# Nanobody substitutions against a PAAR motif protein

Target, a PAAR motif protein: MSFIVREGDLTTTGGFVLAASASEVIERRRVARMGDPVWCPACKEIGFIAQGNPTYIDELVAVATQGHEVQCGCEPGSNTLTTSQEHVRADMDATIAIPEELANTARQHAGHLARSMKDGSFTPDVLRPLT

Starting nanobody, numbered sequentially along its chain: EVQLVESGGGVVQPGRSLRLSCAASGFTSSNYIDHWVRQAPGKGLEWIGWITSKGTTFYNPSLKSLVTISRDDSTNTLYLQMNSLRAEDTAIYYCARTDYEYYTGGLAYWGKGTLVTVSS

In silico complex, binder last:
């Protein structure tokens, strides 16, 4: 199913989308796109969303839908996204792989976030206390 | 009023090539992506590829070697070139546009489709 993935959505390895970069927000969570960082507790790395649905575009980058792969330290294909909403979806199932230029940017961003989380200068929005 | 109209469909023998056209009219945005999509009988929609308003193309990996998308900006016409056609390429072929000024998210505008039948 082509349901849209958002910041904080879970992965099959027990992780979640750390930060999402789309301009669109669905039910108070930002839509995730190719390249967005993902925590993976299985390999203890920050990976990134490595696939997207080309029929649902946000600022010229394909958004992620349920079942799209995360590239992390785990075996390829073993880490995939799940969704927490069933209202908005792409017009069809479709998958493209992240272009290498965007993948390189995603790796740099993941490295920056890993350092920022260690020094306390970044906290994912989904982990912040509710008032 | 905005409109997308496909043409060039018909019956073609296996192994042959075919070029489909999609005429766009009434659009005013300079930021858009044009898509080709197909639907085989009894199947779901299949994304073929896109071309952006700046001419950048991207293809469904399973079809990349068989298709080419192009656009003639002077006539505002989108093309799909298909080569080495097979029976499984029988489908209704649609053009569609994502237009960032009038719509966000999915494929905002669709043509009515043109039928391609690959039959010996």
């Amino acid at each position: 199913m082509s349901f849209i993935v958002r910041e904080g959505d879970l992965t099959t390895t027990g992780g979640f989308v750390l930060a999402a970069s789309a301009s669109e927000v669905i039910e108070r969570r930002r839509v995730a796109r190719m390249g967005d960082p993902v925590w993976c507790p299985a390999c203890k790395e920050i990976g990134f969303i490595a696939q997207g649905n080309p029929t649902y575009i946000d600022e010229l980058v394909a958004v992620a839908t349920q079942g799209h792969e995360v590239q992390c330290g785990c075996e390829p294909g073993s880490n995939t996204l799940t969704t927490s909403q069933e209202h908005v979806r792409a017009d069809m199932d479709a998958t493209i792989a992240i272009p290498e230029e965007l993948a390189n940017t995603a790796r740099q961003h993941a490295g920056h976030l890993a350092r920022s989380m260690k020094d306390g200068s970044f906290t994912p929005d989904v982990l912040r206390p509710l008032t | 009023e905005v409109q997308l109209v496909e043409s060039g469909g018909g019956v073609v023998q296996p192994g042959r090539s075919l070029r489909l056209s999609c005429a766009a009219s009434g659009f005013t945005s300079s930021n858009y992506i044009d898509h080709w999509v197909r639907q085989a009988p009894g199947k779901g929609l299949e994304w073929i590829g896109w071309i952006t308003s700046k001419g950048t193309t991207f293809y469904n990996p399973s079809l990349k070697s068989l298709v080419t998308i192009s656009r003639d900006d002077s006539t505002n016409t989108l093309y799909l070139q298909m080569n080495s056609l097979r029976a499984e390429d029988t489908a209704i072929y649609y053009c569609a546009r994502t237009d960032y000024e009038y719509y966000t998210g999915g494929l905002a505008y669709w043509g009515k489709g043109t039928l391609v039948t690959v039959s010996s």

All structures and binding changes here come from a computer model's assessment of each variant's interface, not from measurement.

## F58S

Q: What happens when Phe58, in the nanobody's CDR2, becomes serine?

A: The mutant scores below the template, the best design so far and here the starting one. Phe58 rests against target Ile96, whereas the serine mutant has no reliable predicted placement. Serine may be too short to cover that nonpolar side chain.

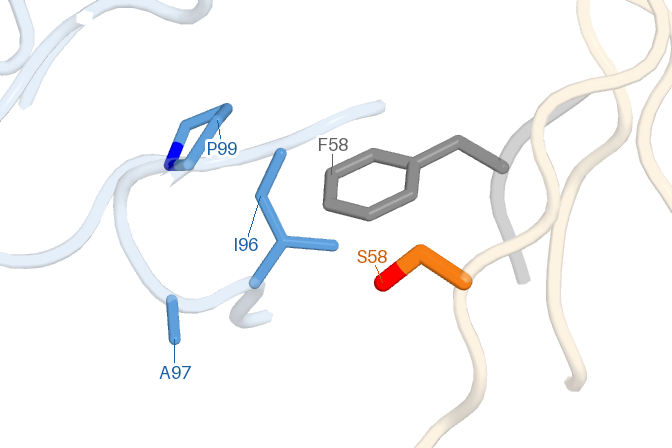
F58S beside target Ile96, Ala97 and Pro99, with the old side chain gray, the new one orange and target residues blue. The close-ups each come from a single predicted structure, whose polar contacts are dashed; the text counts only contacts that most of the models share.

## L107V

Q: How does valine fare in place of Leu107 in CDR3?

A: The substitution is computed to be unfavorable. Leu107 lies against target Thr55, and its backbone hydrogen-bonds to target Asp91. With valine, the binding geometry is uncertain. Both residues are hydrophobic, but valine is shorter and branches nearer the backbone, which could cost reach or strain the loop.

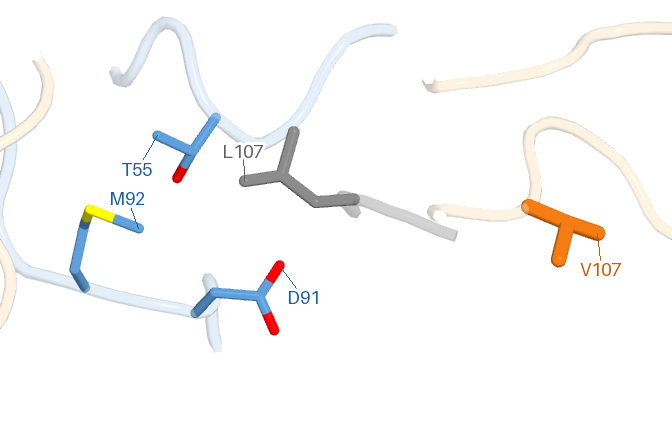
L107V laid onto the template's pose, with target Thr55, Asp91 and Met92.

## G106A

Q: What does alanine do at Gly106 in CDR3?

A: It scores below the template. Gly106 only grazes target Thr55, Tyr56 and Asp91, and the mutant cannot be placed with confidence. Possibly there is no room for a methyl group, or the loop needs a backbone shape that glycine adopts more easily.

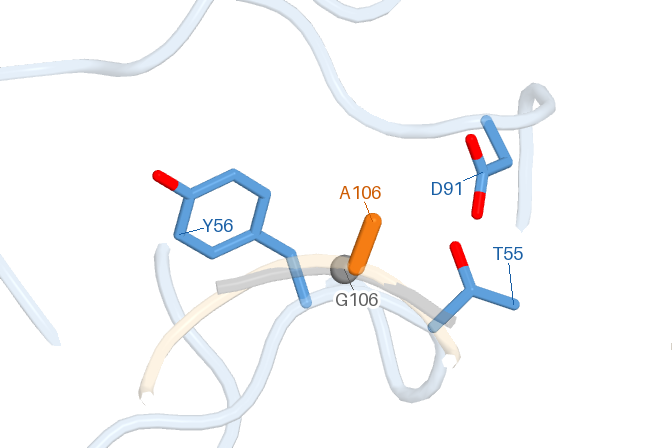
G106A near target Thr55, Tyr56 and Asp91.

## H35I and L107K

Q: What if His35 in CDR1 becomes isoleucine while Leu107 becomes lysine?

A: Together they are computed to be unfavorable. In the template, His35 brushes target Pro54 and Leu107 meets target Thr55 and Asp91. The mutant gives no dependable complex. Partly burying lysine's charge could be costly, but either substitution might be responsible.

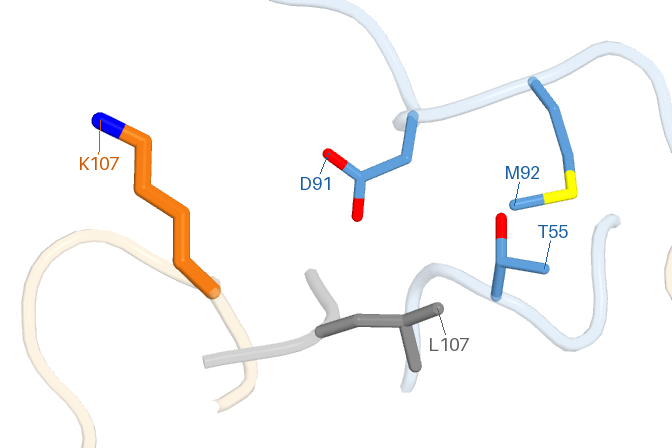
L107K laid onto the template's pose, with target Thr55, Asp91 and Met92.

## G106E

Q: How does glutamate compare with the nanobody's Gly106?

A: This mutant scores below the template. Glycine's light contacts with target Thr55, Tyr56 and Asp91 give way to an unresolved interface. Repulsion from Asp91 may contribute, but neutral alanine also fares worse, so limited room or backbone shape is the simpler inference.

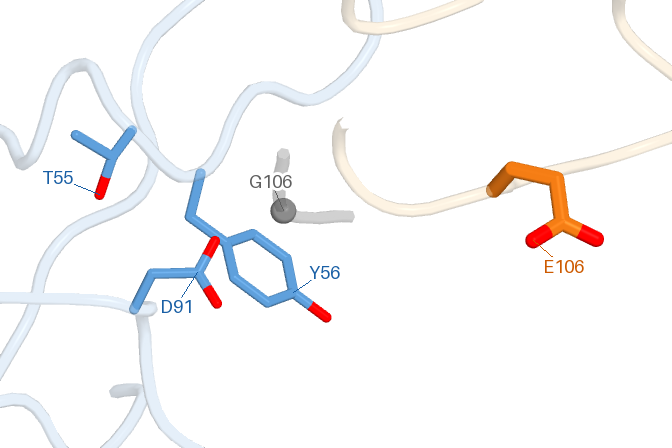
G106E laid onto the template's pose, with target Thr55, Tyr56 and Asp91.

## W50A and G105P

Q: What follows from changing Trp50 in CDR2 to alanine and Gly105 in CDR3 to proline?

A: The pair is computed to be unfavorable. Trp50 covers target Pro54, Ile57 and Ile96, while Gly105 shares a backbone hydrogen bond with Ile57. No trustworthy arrangement emerges for the mutant. Alanine removes a broad nonpolar surface, and proline restricts the backbone and lacks an amide hydrogen, so either could explain the result.

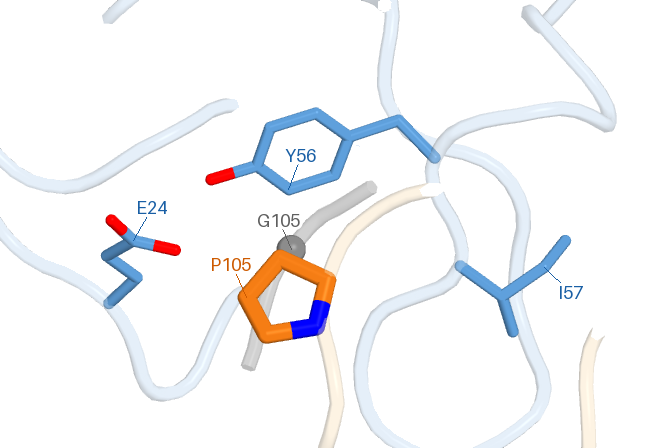
G105P near target Glu24, Tyr56 and Ile57.

## Y100F and L107M

Q: How does CDR3 respond to phenylalanine at Tyr100 and methionine at Leu107?

A: The double mutant scores below the template. Tyr100 contacts target Ile57 and Leu60, and Leu107 sits on target Thr55, but their replacements cannot be located reliably. One substitution removes a hydroxyl and the other trades a branched chain for a flexible one. The contacts do not reveal which matters.

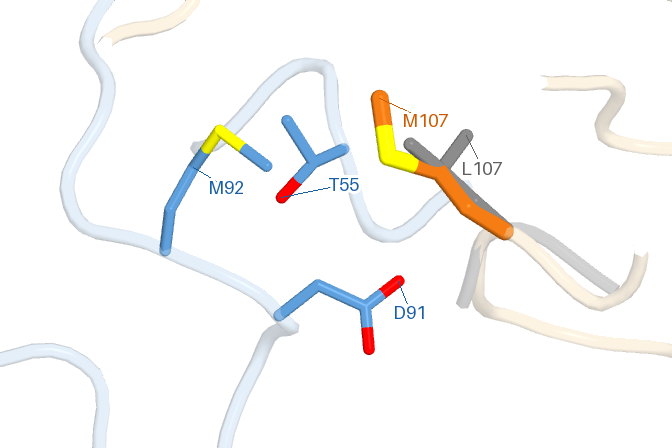
L107M beside target Thr55, Asp91 and Met92.

## F58Q

Q: What happens with glutamine in place of the nanobody's Phe58?

A: The substitution is computed to be favorable. Gln58 keeps the contact with target Ile96, and elsewhere nanobody Thr104 comes to rest against target Asp58. Glutamine is longer than serine and may preserve the needed reach while offering a polar tip. F58Q enters the template.

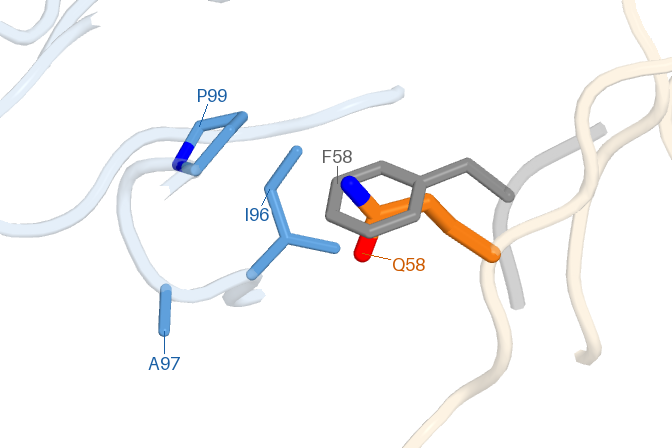
F58Q beside target Ile96, Ala97 and Pro99.

## Q58W

Q: How does tryptophan fare in place of the new Gln58?

A: It scores below the template. Glutamine leans on target Ile96, while the tryptophan mutant has no well-defined binding mode. Taken with serine and phenylalanine, this suggests that the site prefers a slender side chain of moderate length to a tiny or bulky one. Gln58 stays.

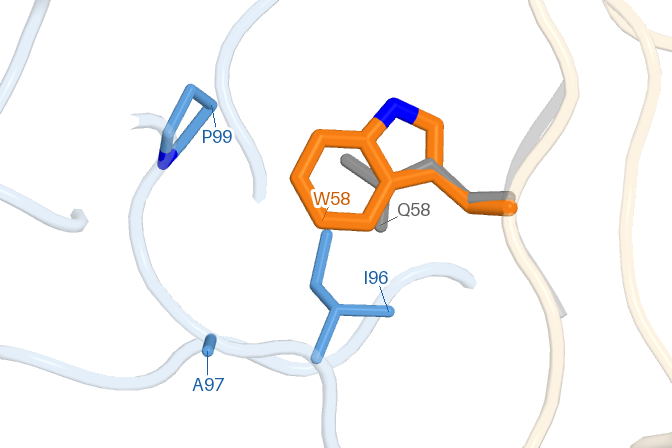
Q58W beside target Ile96, Ala97 and Pro99.

## I33V and Y103F

Q: What if Ile33 in CDR1 becomes valine and Tyr103 in CDR3 becomes phenylalanine?

A: The combination is computed to be unfavorable. In this template, Ile33 just reaches target Ile57, and Tyr103 has no consistent partner on the target. The mutant's placement is uncertain. Each substitution trims a small group, a methyl or a hydroxyl, and these sparse contacts do not explain the drop.

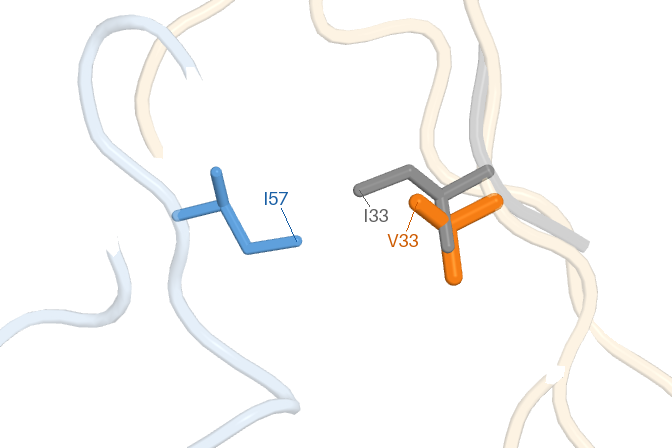
I33V beside target Ile57.

## T98N and T104Y

Q: What comes of replacing two CDR3 threonines, Thr98 with asparagine and Thr104 with tyrosine?

A: The mutant scores above the template. Thr98 makes no lasting target contact, whereas Asn98 lightly touches target Pro54 and Ile57. Tyr104 lies against target Glu24 and Asp58, as Thr104 does. Asparagine's extra reach or tyrosine's broader surface may improve the fit, but neither can be credited alone. Both are carried forward.

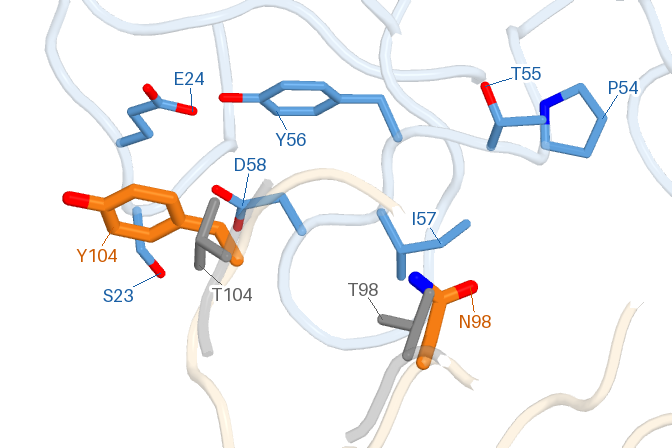
T104Y and T98N with target Glu24, Pro54, Ile57, Asp58 and their neighbors.

## Y103H

Q: What does histidine do in place of the nanobody's Tyr103?

A: The change is computed to be favorable. Tyr103 both rests against target Glu59 and forms a backbone-to-backbone hydrogen bond with it, and His103 keeps only the bond. A smaller, more polar ring might suit the acidic neighbor, although no new contact accounts for the gain. His103 joins the template.

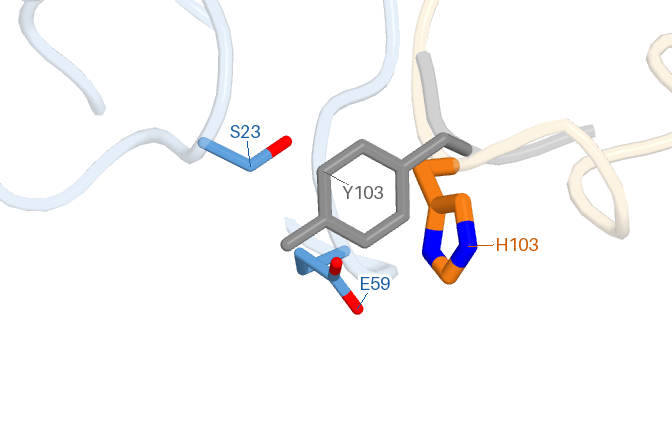
Y103H near target Ser23 and Glu59.

## G105Q

Q: How does glutamine compare with Gly105 in CDR3?

A: It scores below the template. Gln105 retains the backbone hydrogen bond with target Ile57 and adds packing against target Tyr56, Ile57 and Asp58. Elsewhere, however, nanobody Ile33 parts from target Ile57, His103 loses its bond to target Glu59, and Tyr104 leaves target Glu24. Making room for a side chain appears to shift the surrounding loop at a cost that outweighs the local gains.

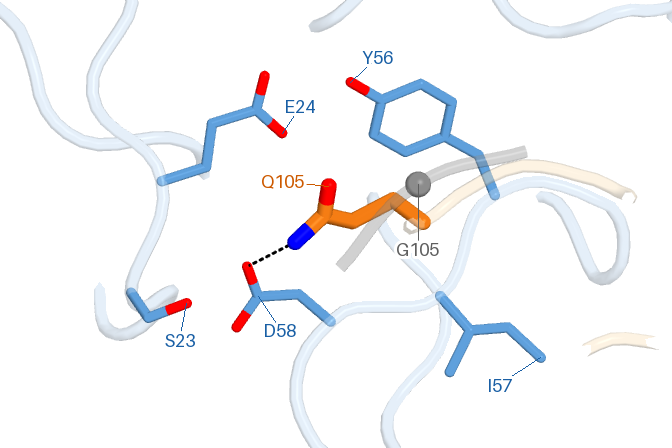
G105Q among target Ser23, Glu24, Tyr56, Ile57 and Asp58.

## H103R

Q: What happens when the nanobody's His103 becomes arginine?

A: Arginine is computed to be favorable. It keeps the backbone hydrogen bond with target Glu59 and adds a salt bridge to the same residue. Meanwhile, nanobody Ile33 switches from target Ile57 to Leu60, and nanobody Trp110 loses its contact with target Met92. Histidine is mostly uncharged at neutral pH, so arginine's long reach and steady positive charge probably suit the glutamate better. The template now carries Arg103.

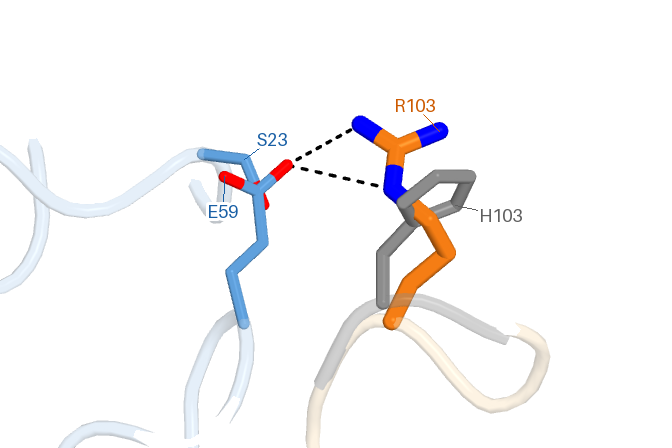
H103R near target Ser23 and Glu59.

## D99Y

Q: What does tyrosine do in place of Asp99 in CDR3?

A: The mutant scores far below the template. Asp99 only skims target Leu60, and Tyr99 finds no stable partner on the target. Nanobody Asn98 loses its packing against target Ile57, while Trp110 regains target Met92. These shifts hardly explain so large a fall. Aspartate may help hold CDR3 in shape, and it stays in the template.

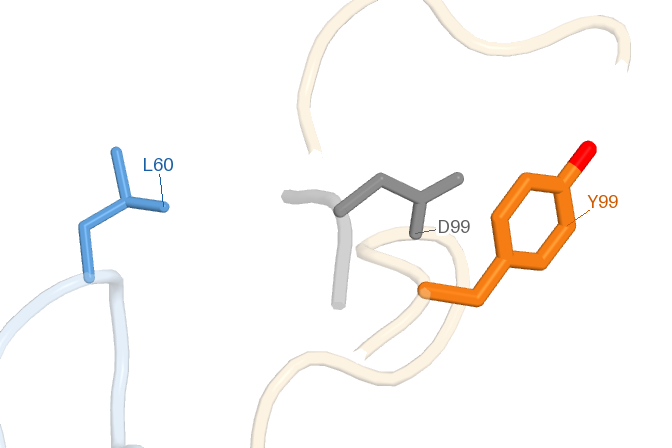
D99Y near target Leu60.

## The resulting design

The best design overall carries F58Q, T98N, Y103R and T104Y relative to the start. It scores far above the starting nanobody, and its interface is predicted with confidence.

Its sequence: EVQLVESGGGVVQPGRSLRLSCAASGFTSSNYIDHWVRQAPGKGLEWIGWITSKGTTQYNPSLKSLVTISRDDSTNTLYLQMNSLRAEDTAIYYCARNDYEYRYGGLAYWGKGTLVTVSS

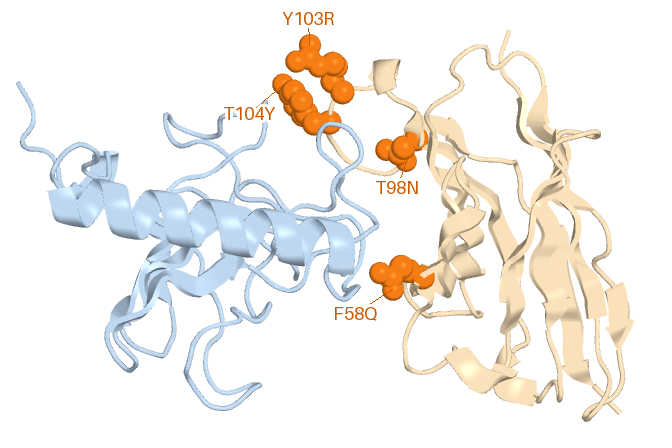
The whole final complex, with the target pale blue, the nanobody pale orange and the side chains that differ from the start as orange spheres.

## What this target wants from a binder

The predictions favor hydrophobic and aromatic side chains over the target's largely nonpolar loop surface. Nanobody framework residues Val37, Leu45 and Trp47 gather around target Met92, and Trp47 and Trp50 cover target Pro54 and Ile96. Leu107 meets target Thr55, while Asn31, Ile33 and Tyr100 meet target Leu60. At nanobody position 58, glutamine is the best residue tried. In the final model it touches target Ile96 and hydrogen-bonds to the backbone of target Ala97.

Along the target's acidic stretch, the predictions favor a CDR3 that pairs backbone with backbone, Gly105 with target Ile57 and Arg103 with target Glu59, and that offers a long, positive side chain at 103. Asn98, against target Ile57, and Tyr104, against target Glu24 and Asp58, are favored as a pair.

On the nanobody, the predictions argue against replacing Gly105 or Gly106, shortening Leu107 to valine, using a tiny or bulky residue at 58, and especially exchanging Asp99 for tyrosine. Gly106 and Asp99 suggest that a residue can matter to predicted binding even when it hardly touches the target.